Fitting a nanobody to an NTF2 family protein

A tryptophan on one of the target's strands lay in the midst of the site, with a second tryptophan and a tyrosine nearby and charged loops around them. The target was a nuclear transport factor 2 family protein from a Solirubrobacterales bacterium, and the binder was a nanobody. Every structure and outcome here came from computed predictions of the interface, and none was checked by experiment.

The target sequence was: MTPEEKVAREFVSTFNRSELDAFVELLDPEVEIHGMRGLKKGPEEARSWATKKPGGVQQTILIEACESAADRVLLEVKREWRWEEDDELAYTDELFWLFGMRNEKVLSWRPFEDPEEARTAFDA

The starting nanobody, numbered sequentially along its chain, was: DVQLVESGGGVVQPGGSLRLSCVASGYMYKRVLMGWYRQAPGKEREKVAHIFSGINPIYADSAKGRFTISRDESKNTVYLQMNSLRPEDTAAYYCRALDFSIFEDYWGQGTLVTVSS

Backbone model:
């Protein structure tokens, strides 16, 4: 397991557990989070991004595959949303999470729904 | 942003029927779950039914066999058909849109349903 792959897996782990201090420690000071609601810059904006969720549901990211090359990591993930009140599955989908790394820290995070777009971005 | 407007509430006798409508306006991303919730006096708001992209509706136990949720994509409208109504169904009924693409949570203002003799 490369250092970059380890950092990406820790990003997912701390995100899932809402361990936000540990999460922020994985981030480069110039990190860019390409969130669905706009670009977040720097560790404090990334912390805020990591806490957002719809009411009454909990998100869990499951890693299904991992590929790394140089300073990039591509995760294939299954995202599960479960109702907090009874832990029943509310919604699930598949995504691709592309990480750019620098000095064993996350410099960028970008999601893709389309596997061909994710592959193109990873190979670029 | 999404705006939700409910209608169709009213007063009915036990055993009666009502059809609630929820019209969504504004643009929505694709991964949106639509649903109905209710809150009876003195109780917490509870799920009644939800639907995603017109497939596999899910119902609370109290609604199964009596209520049907459906969606008309051409009208951006979600319906709750409520049959065999009972006094315990008396509540304010709220429409909810849960957008898993952008993590947004939209609520209507509610429509009152009263079931009484």
């Amino acid at each position: 397991m490369t250092p970059e792959e380890k950092v990406a897996r820790e990003f997912v782990s701390t995100f899932n557990r809402s361990e936000l201090d540990a999460f922020v420690e994985l981030l480069d000071p110039e990190v860019e989070i390409h969130g669905m609601r706009g670009l977040k810059k720097g560790p404090e904006e990334a912390r805020s991004w990591a806490t957002k969720k719809p009411g009454g549901v909990q998100q869990t990211i499951l890693i299904e595959a991992c590929e790394s090359a140089a300073d990039r990591v591509l995760l294939e993930v299954k995202r599960e949303w479960r109702w907090e009140e009874d832990d029943e599955l509310a919604y699930t989908d598949e995504l691709f999470w592309l990480f750019g790394m620098r000095n064993e820290k996350v410099l960028s995070w970008r999601p893709f729904e389309d596997p061909e777009e994710a592959r193109t971005a990873f190979d670029a | 942003d999404v705006q939700l407007v409910e209608s169709g509430g009213g007063v009915v006798q036990p055993g009666g029927s009502l059809r609630l409508s929820c019209v969504a306006s504004g643009y929505m991303y694709k991964r949106v779950l639509m649903g109905w919730y209710r809150q009876a006096p003195g109780k917490e708001r509870e799920k009644v039914a939800h639907i995603f992209s017109g497939i596999n509706p899910i119902y609370a136990d109290s609604a199964k066999g009596r209520f049907t949720i459906s969606r008309d994509e051409s009208k951006n409208t979600v319906y709750l058909q409520m049959n065999s109504l009972r006094p315990e169904d008396t509540a304010a009924y709220y429409c909810r849109a849960l957008d898993f693409s952008i993590f947004e949570d939209y609520w209507g203002q509610g429509t009152l349903v009263t079931v009484s003799s």

In the starting model, the binder's CDR3 laid F100 and F103 against that tryptophan, W81. From CDR2, H50 met target W83 and F52 met target Y91, while R31 in CDR1 and K47 in the framework paired with acidic target residues. Each mutant was built from the best design so far, which I will call the baseline, and was compared with it.

The first mutant combined F100L, I102L and F103D in CDR3. F100 had rested on target W81 and Y91, I102 on target R37, and F103 on target P54 and W81. Predicted affinity decreased, and the nanobody could not be placed reliably. Putting a carboxylate against a proline and a tryptophan was plausibly costly, although the edits were not separated.

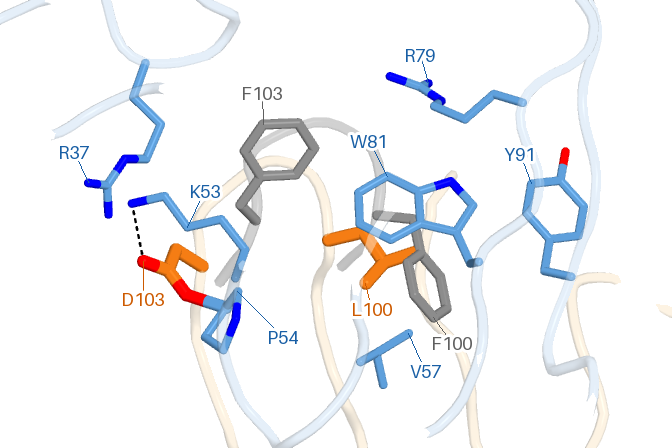
F103D and F100L are shown near target P54, W81 and Y91, with old side chains gray, new ones orange and target residues blue. Dashes in these pictures mark polar contacts in a single prediction; the discussion ignores those that don't recur across predictions.

Next came L33I in CDR1, where the leucine only grazed target A90. The edit was predicted to be neutral and was not kept. Isoleucine sat more snugly on A90, but an alanine offers little surface, so there was probably little to gain.

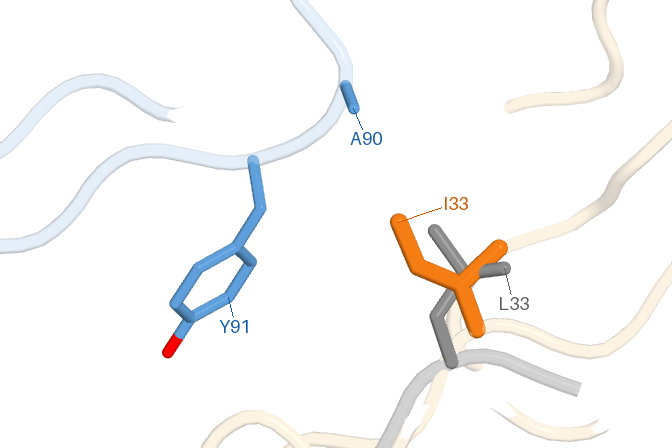
L33I is shown beside target A90 and Y91.

L33I was then joined by R96G and S101G in CDR3. R96 had donated a hydrogen bond to the backbone of target G55, and S101 had brushed target M36. This combination was predicted to be deleterious, and it gave no dependable model of the complex. Since L33I alone had been harmless, suspicion fell on the glycines, which removed the arginine's bonding group and may have loosened the loop.

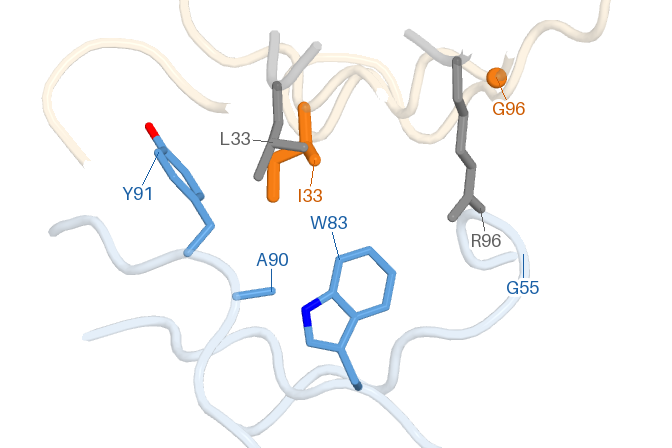
L33I and R96G appear with target G55, W83, A90 and Y91.

F103Y added a hydroxyl to the CDR3 ring that lay on target P54 and W81. Predicted affinity held about level, so the baseline stayed. The tyrosine kept W81, traded P54 for target K52 and hydrogen-bonded to target Q59, while binder E104 gained a salt bridge to K52. The new polar contacts may only have repaid the cost of shedding water.

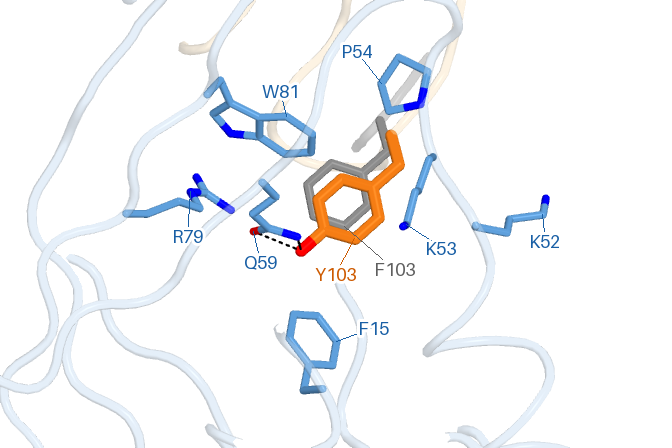
F103Y is shown among target K52, P54, Q59 and W81.

Another mutant carried R31V, L33I and R96K. Binder R31 had leaned on and hydrogen-bonded to target Y91, with salt bridges to target D93 and E113; L33 and R96 had met target A90 and G55. Predicted affinity decreased, and no trustworthy pose emerged. Valine could supply neither arginine's charge nor its reach, a likely explanation, though the lysine at 96 may have contributed.

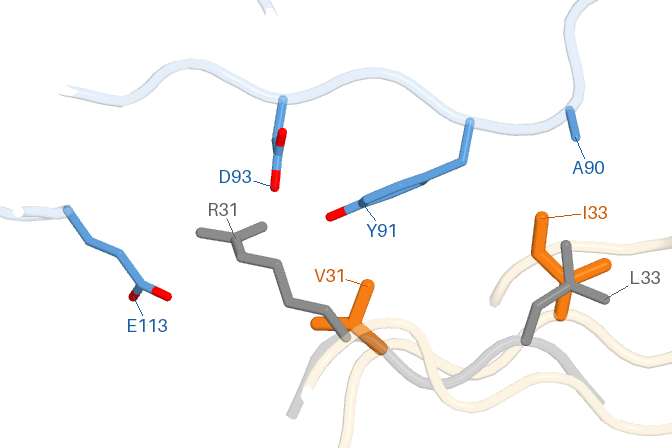
R31V and L33I appear with target A90, Y91, D93 and E113.

S101D replaced the CDR3 serine that lightly touched target M36. Predicted affinity increased, and this mutant became the baseline. The aspartate sat near target E113, a like charge, so its own contacts did not explain the gain. Elsewhere, binder R31 settled against E113, binder F103 reached target K52, and binder E104 switched its salt bridge from target R37 to K52. A small shift of the loop may have been responsible.

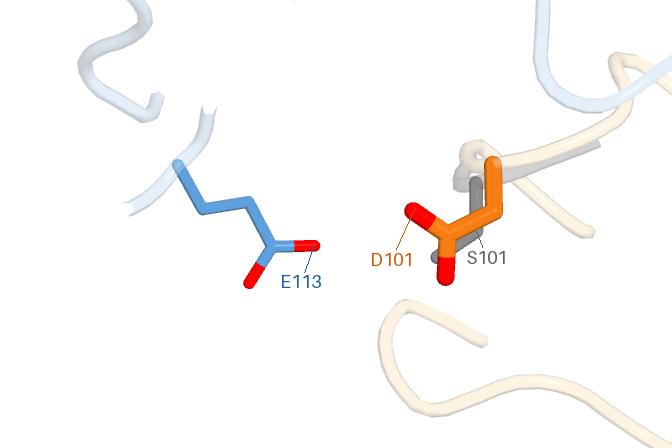
S101D is shown near target E113.

I102T, F103G and E104L then changed a continuous stretch of CDR3. I102 had lain against target M36 and R37, F103 among target R37, K52, P54 and W81, and E104 had paired with K52. Together the edits were predicted to be deleterious. T102 and L104 both touched R37, but G103 merely skimmed target K53 and P54. Losing the ring against W81 seemed the likeliest cost of the several changes.

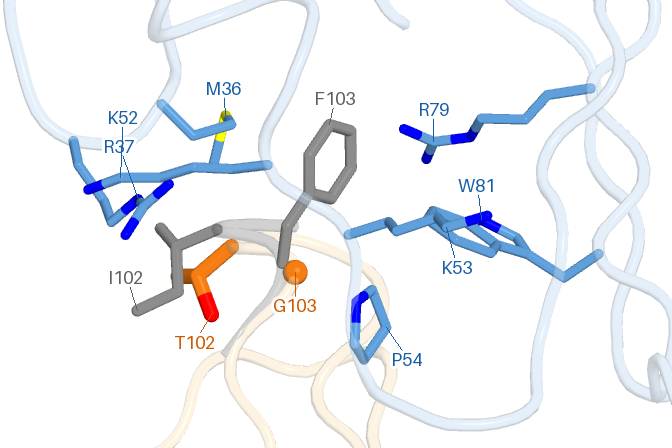
F103G and I102T appear with target M36, R37, K52, P54 and W81.

Y29L, H50S and I102F altered every CDR at once. Y29 had contacted target M36, H50 target W83, and I102 both M36 and target R37. The result was a decrease in predicted affinity. Neither L29 nor S50 held a lasting contact, F102 kept only M36, and binder E104 lost its salt bridge, although binder L33 closed onto target A90. The smaller side chains probably left nonpolar target surface uncovered.

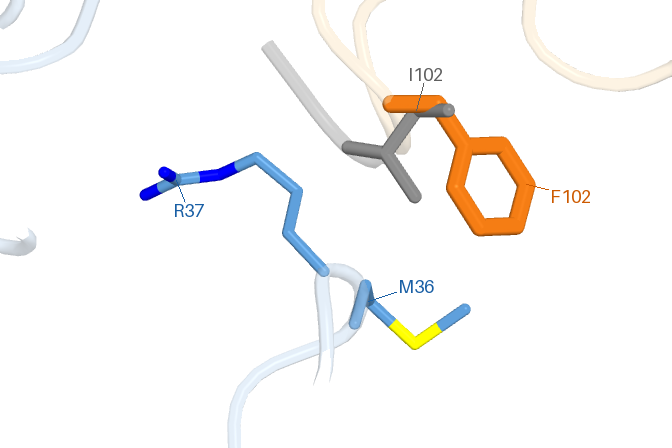
I102F is shown beside target M36 and R37.

N56H changed a CDR2 residue with no stable partner on the target. It was predicted to be neutral and was set aside. The histidine found no partner either, which probably explained the indifference, and binder R31 lost its packing on target E113 at no evident cost.

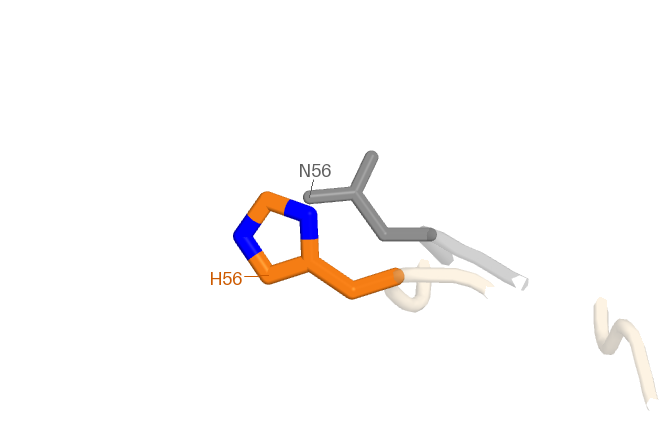
N56H is shown with no target residue close enough to draw.

L98V shortened a CDR3 side chain that spanned target P54 and W83. Predicted affinity hardly moved, and the baseline kept its leucine. Valine held P54 but let go of W83, a loss perhaps cushioned by the other binder residues on that tryptophan.

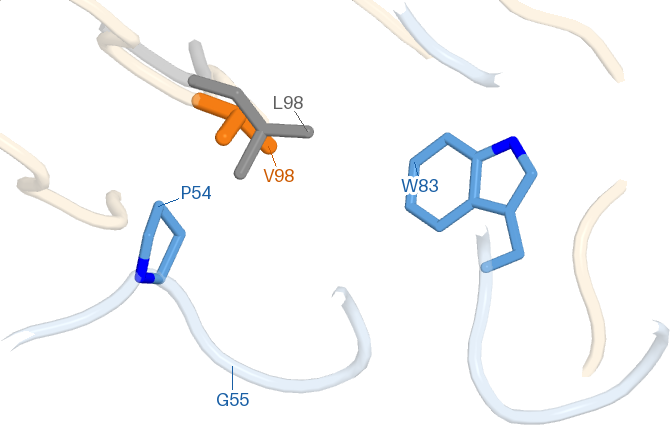
L98V appears with target P54, G55 and W83.

E104S removed the CDR3 carboxylate that paired with target K52. The prediction was neutral, so the edit was not carried forward. Serine made no persistent contact, and binder I102 slipped off target M36 and R37. The salt bridge was apparently worth little, as is common when water competes for the charges.

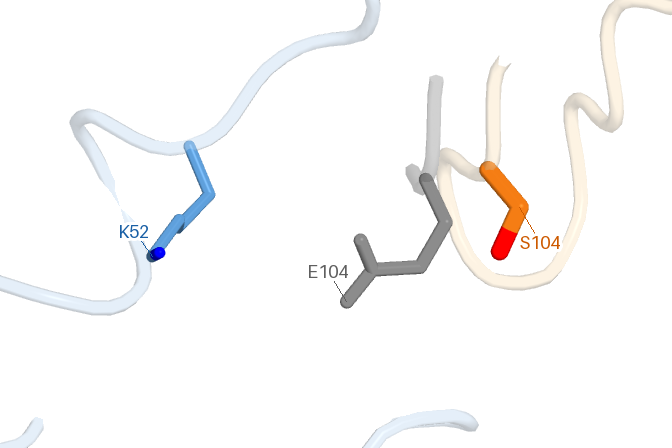
E104S is shown near target K52.

D101N, F103D and E104D redistributed the charge along CDR3. D101 had been near target E113, F103 had nestled between target W81 and loop residues R37, K52 and P54, and E104 had paired with K52. Predicted affinity decreased sharply, with no reliable pose to inspect. Every mutant that stripped the ring from position 103 had now fared worse, suggesting that it mattered, though other edits always came along.

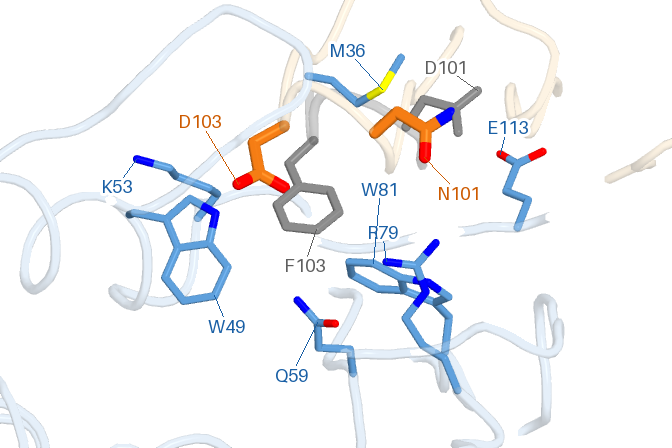
F103D and D101N appear with target M36, Q59, W81 and E113.

The next mutant combined F100L, I102Y and F103Y. F100 had covered target W81 and Y91, I102 target M36 and R37, and F103 the space between W81 and the target's loops. The set was predicted to be beneficial and became the baseline. L100 kept both aromatic partners, and Y102 lay on M36. Y103 held the phenylalanine's contacts, added target K53 and hydrogen-bonded to target Q59. Binder D101 moved away from target E113 onto M36, while binder E104 lost its salt bridge. Since F103Y alone had been neutral earlier, the gain may have come from its companions or from the way the loop fitted as a whole.

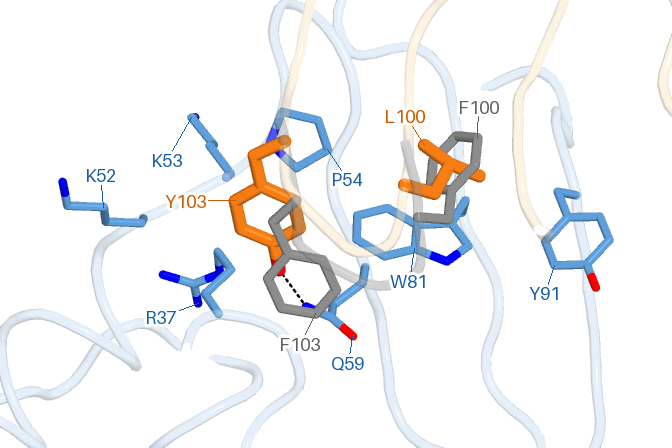
F103Y and F100L are shown among target K52, K53, P54, Q59, W81 and Y91.

F52V trimmed the CDR2 residue that rested on target Y91. This brought an increase in predicted affinity, and the valine entered the baseline. It still rested on Y91, so the contacts gave no clear reason; perhaps a compact side chain fitted there with less crowding.

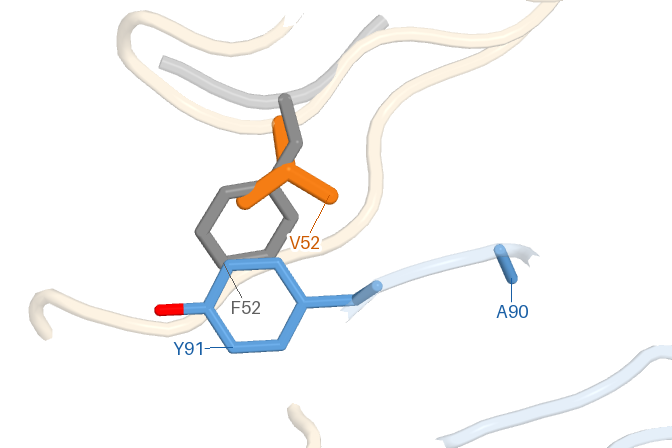
F52V is shown beside target A90 and Y91.

Also in CDR2, H50F was paired with N56H. H50 had lain on target W83, and N56 had had no regular contact. Predicted affinity increased, and both edits were carried forward. F50 stayed on W83, while H56 remained free. With N56H neutral on an earlier baseline, the phenylalanine was the likelier cause, presumably because its nonpolar ring was easier to bury against tryptophan.

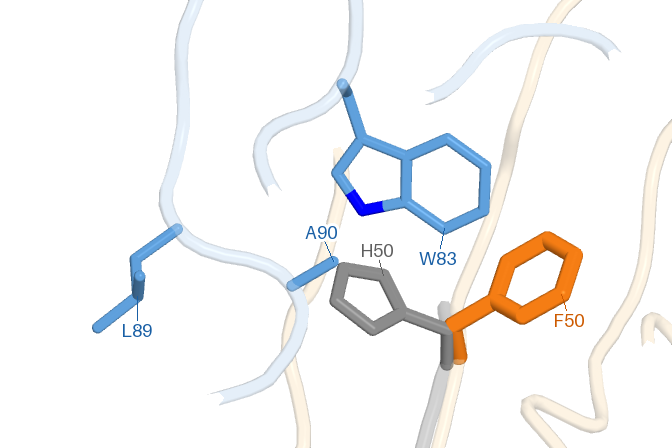
H50F appears with target W83, L89 and A90.

E104G removed a CDR3 side chain that by now had no consistent contact with the target. The edit was predicted to be neutral, and the glutamate stayed. Glycine made no contact either, in keeping with a position that contributed little.

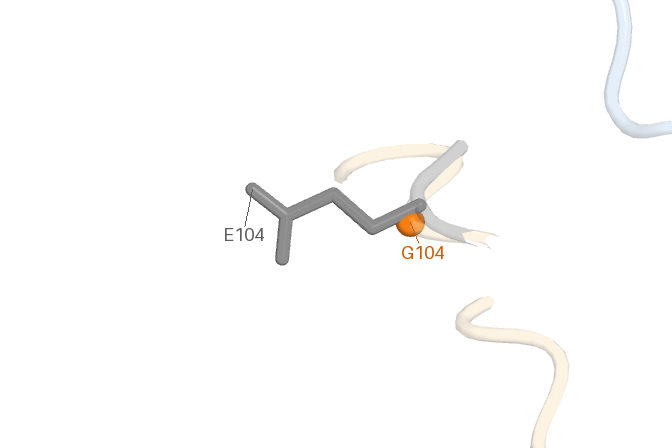
E104G is shown with no target residue near enough to draw.

Y29S, F50H and L98V were then made together. Y29 in CDR1 no longer held a steady contact, F50 lay on target W83, and L98 touched target P54 and V57. This mutant was predicted to be strongly deleterious. S29 stayed off the target, H50 kept W83, and V98 moved onto W83. Binder Y103 lost target K52 and P54, while binder K47 gained a salt bridge to target E88 and binder D105 leaned on target G55. A weaker hold on the target loop around P54 may have been part of the cost.

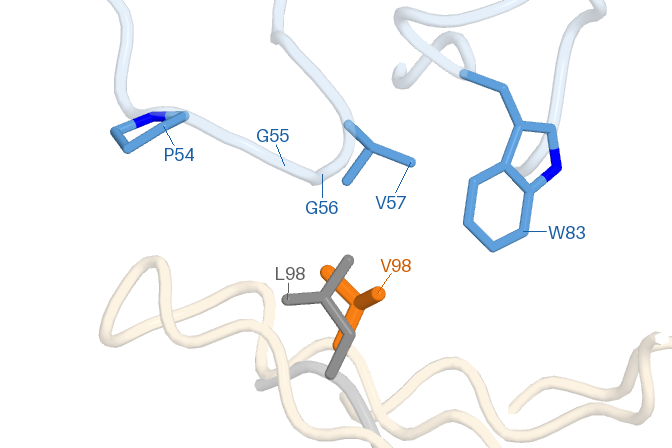
L98V is shown with target P54, G55, V57 and W83.

F50H and L98V were also made with Y29 left intact, again changing the partners of target W83 and of target P54 and V57. Predicted affinity decreased, though less steeply. H50 remained on W83, V98 only grazed target P54 and G55, binder L100 reached P54, and binder K47 lost its salt bridge to target E85. Because L98V had once been neutral, the return to histidine was a likely cause, although leucine may have mattered more in this setting. The gap between this mutant and the previous one pointed to Y29, which might have supported the binder's own loops; its target contacts offered no explanation.

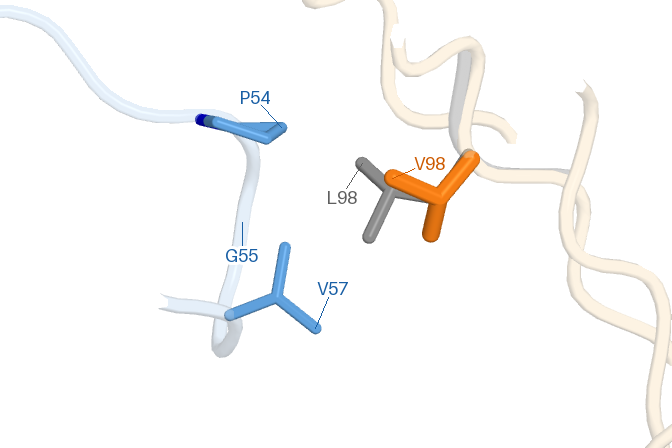
L98V appears beside target P54, G55 and V57.

The best design overall therefore carried H50F, F52V, N56H, F100L, S101D, I102Y and F103Y. Its predicted affinity was far above that of the start, and its interface was modelled with confidence.

Its sequence was: DVQLVESGGGVVQPGGSLRLSCVASGYMYKRVLMGWYRQAPGKEREKVAFIVSGIHPIYADSAKGRFTISRDESKNTVYLQMNSLRPEDTAAYYCRALDLDYYEDYWGQGTLVTVSS

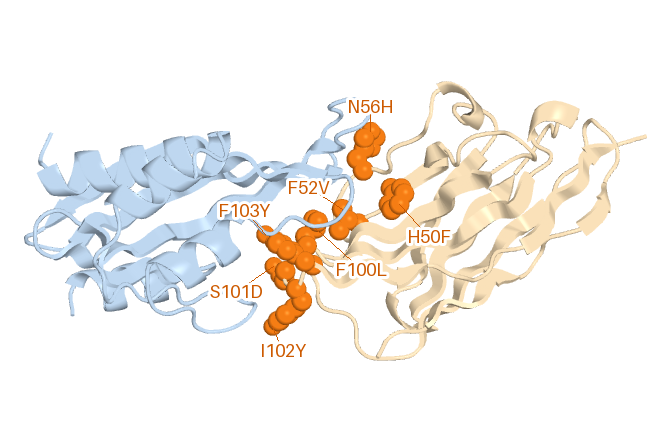
The whole final complex is shown with the target pale blue, the binder pale orange and the side chains that differ from the start as orange spheres.

So what did this target want from a binder? The predictions favored well-fitted nonpolar cover over its W81, W83 and Y91. On the binder, that meant an aromatic ring at 103 against W81, with tyrosine also reaching target Q59, and phenylalanine in preference to histidine at 50 against W83. Around Y91, aliphatic side chains served: valine outdid phenylalanine at 52, and leucine sufficed at 100. Leucine at 98 covered target P54 and V57, while aspartate at 101, favored over serine, joined tyrosine at 102 on target M36.

Around that core, the favored design kept binder R31 facing target D93 and E113, binder K30 also pairing with E113, binder K47 facing target E85 and D86, and binder R96 bonded to the backbone of target G55, though none was tested alone. Binder positions 33, 56 and 104 tolerated the single edits tried. The predictions argued against combinations that put aspartate or glycine at 103, shrank Y29, or replaced the arginines at 31 and 96.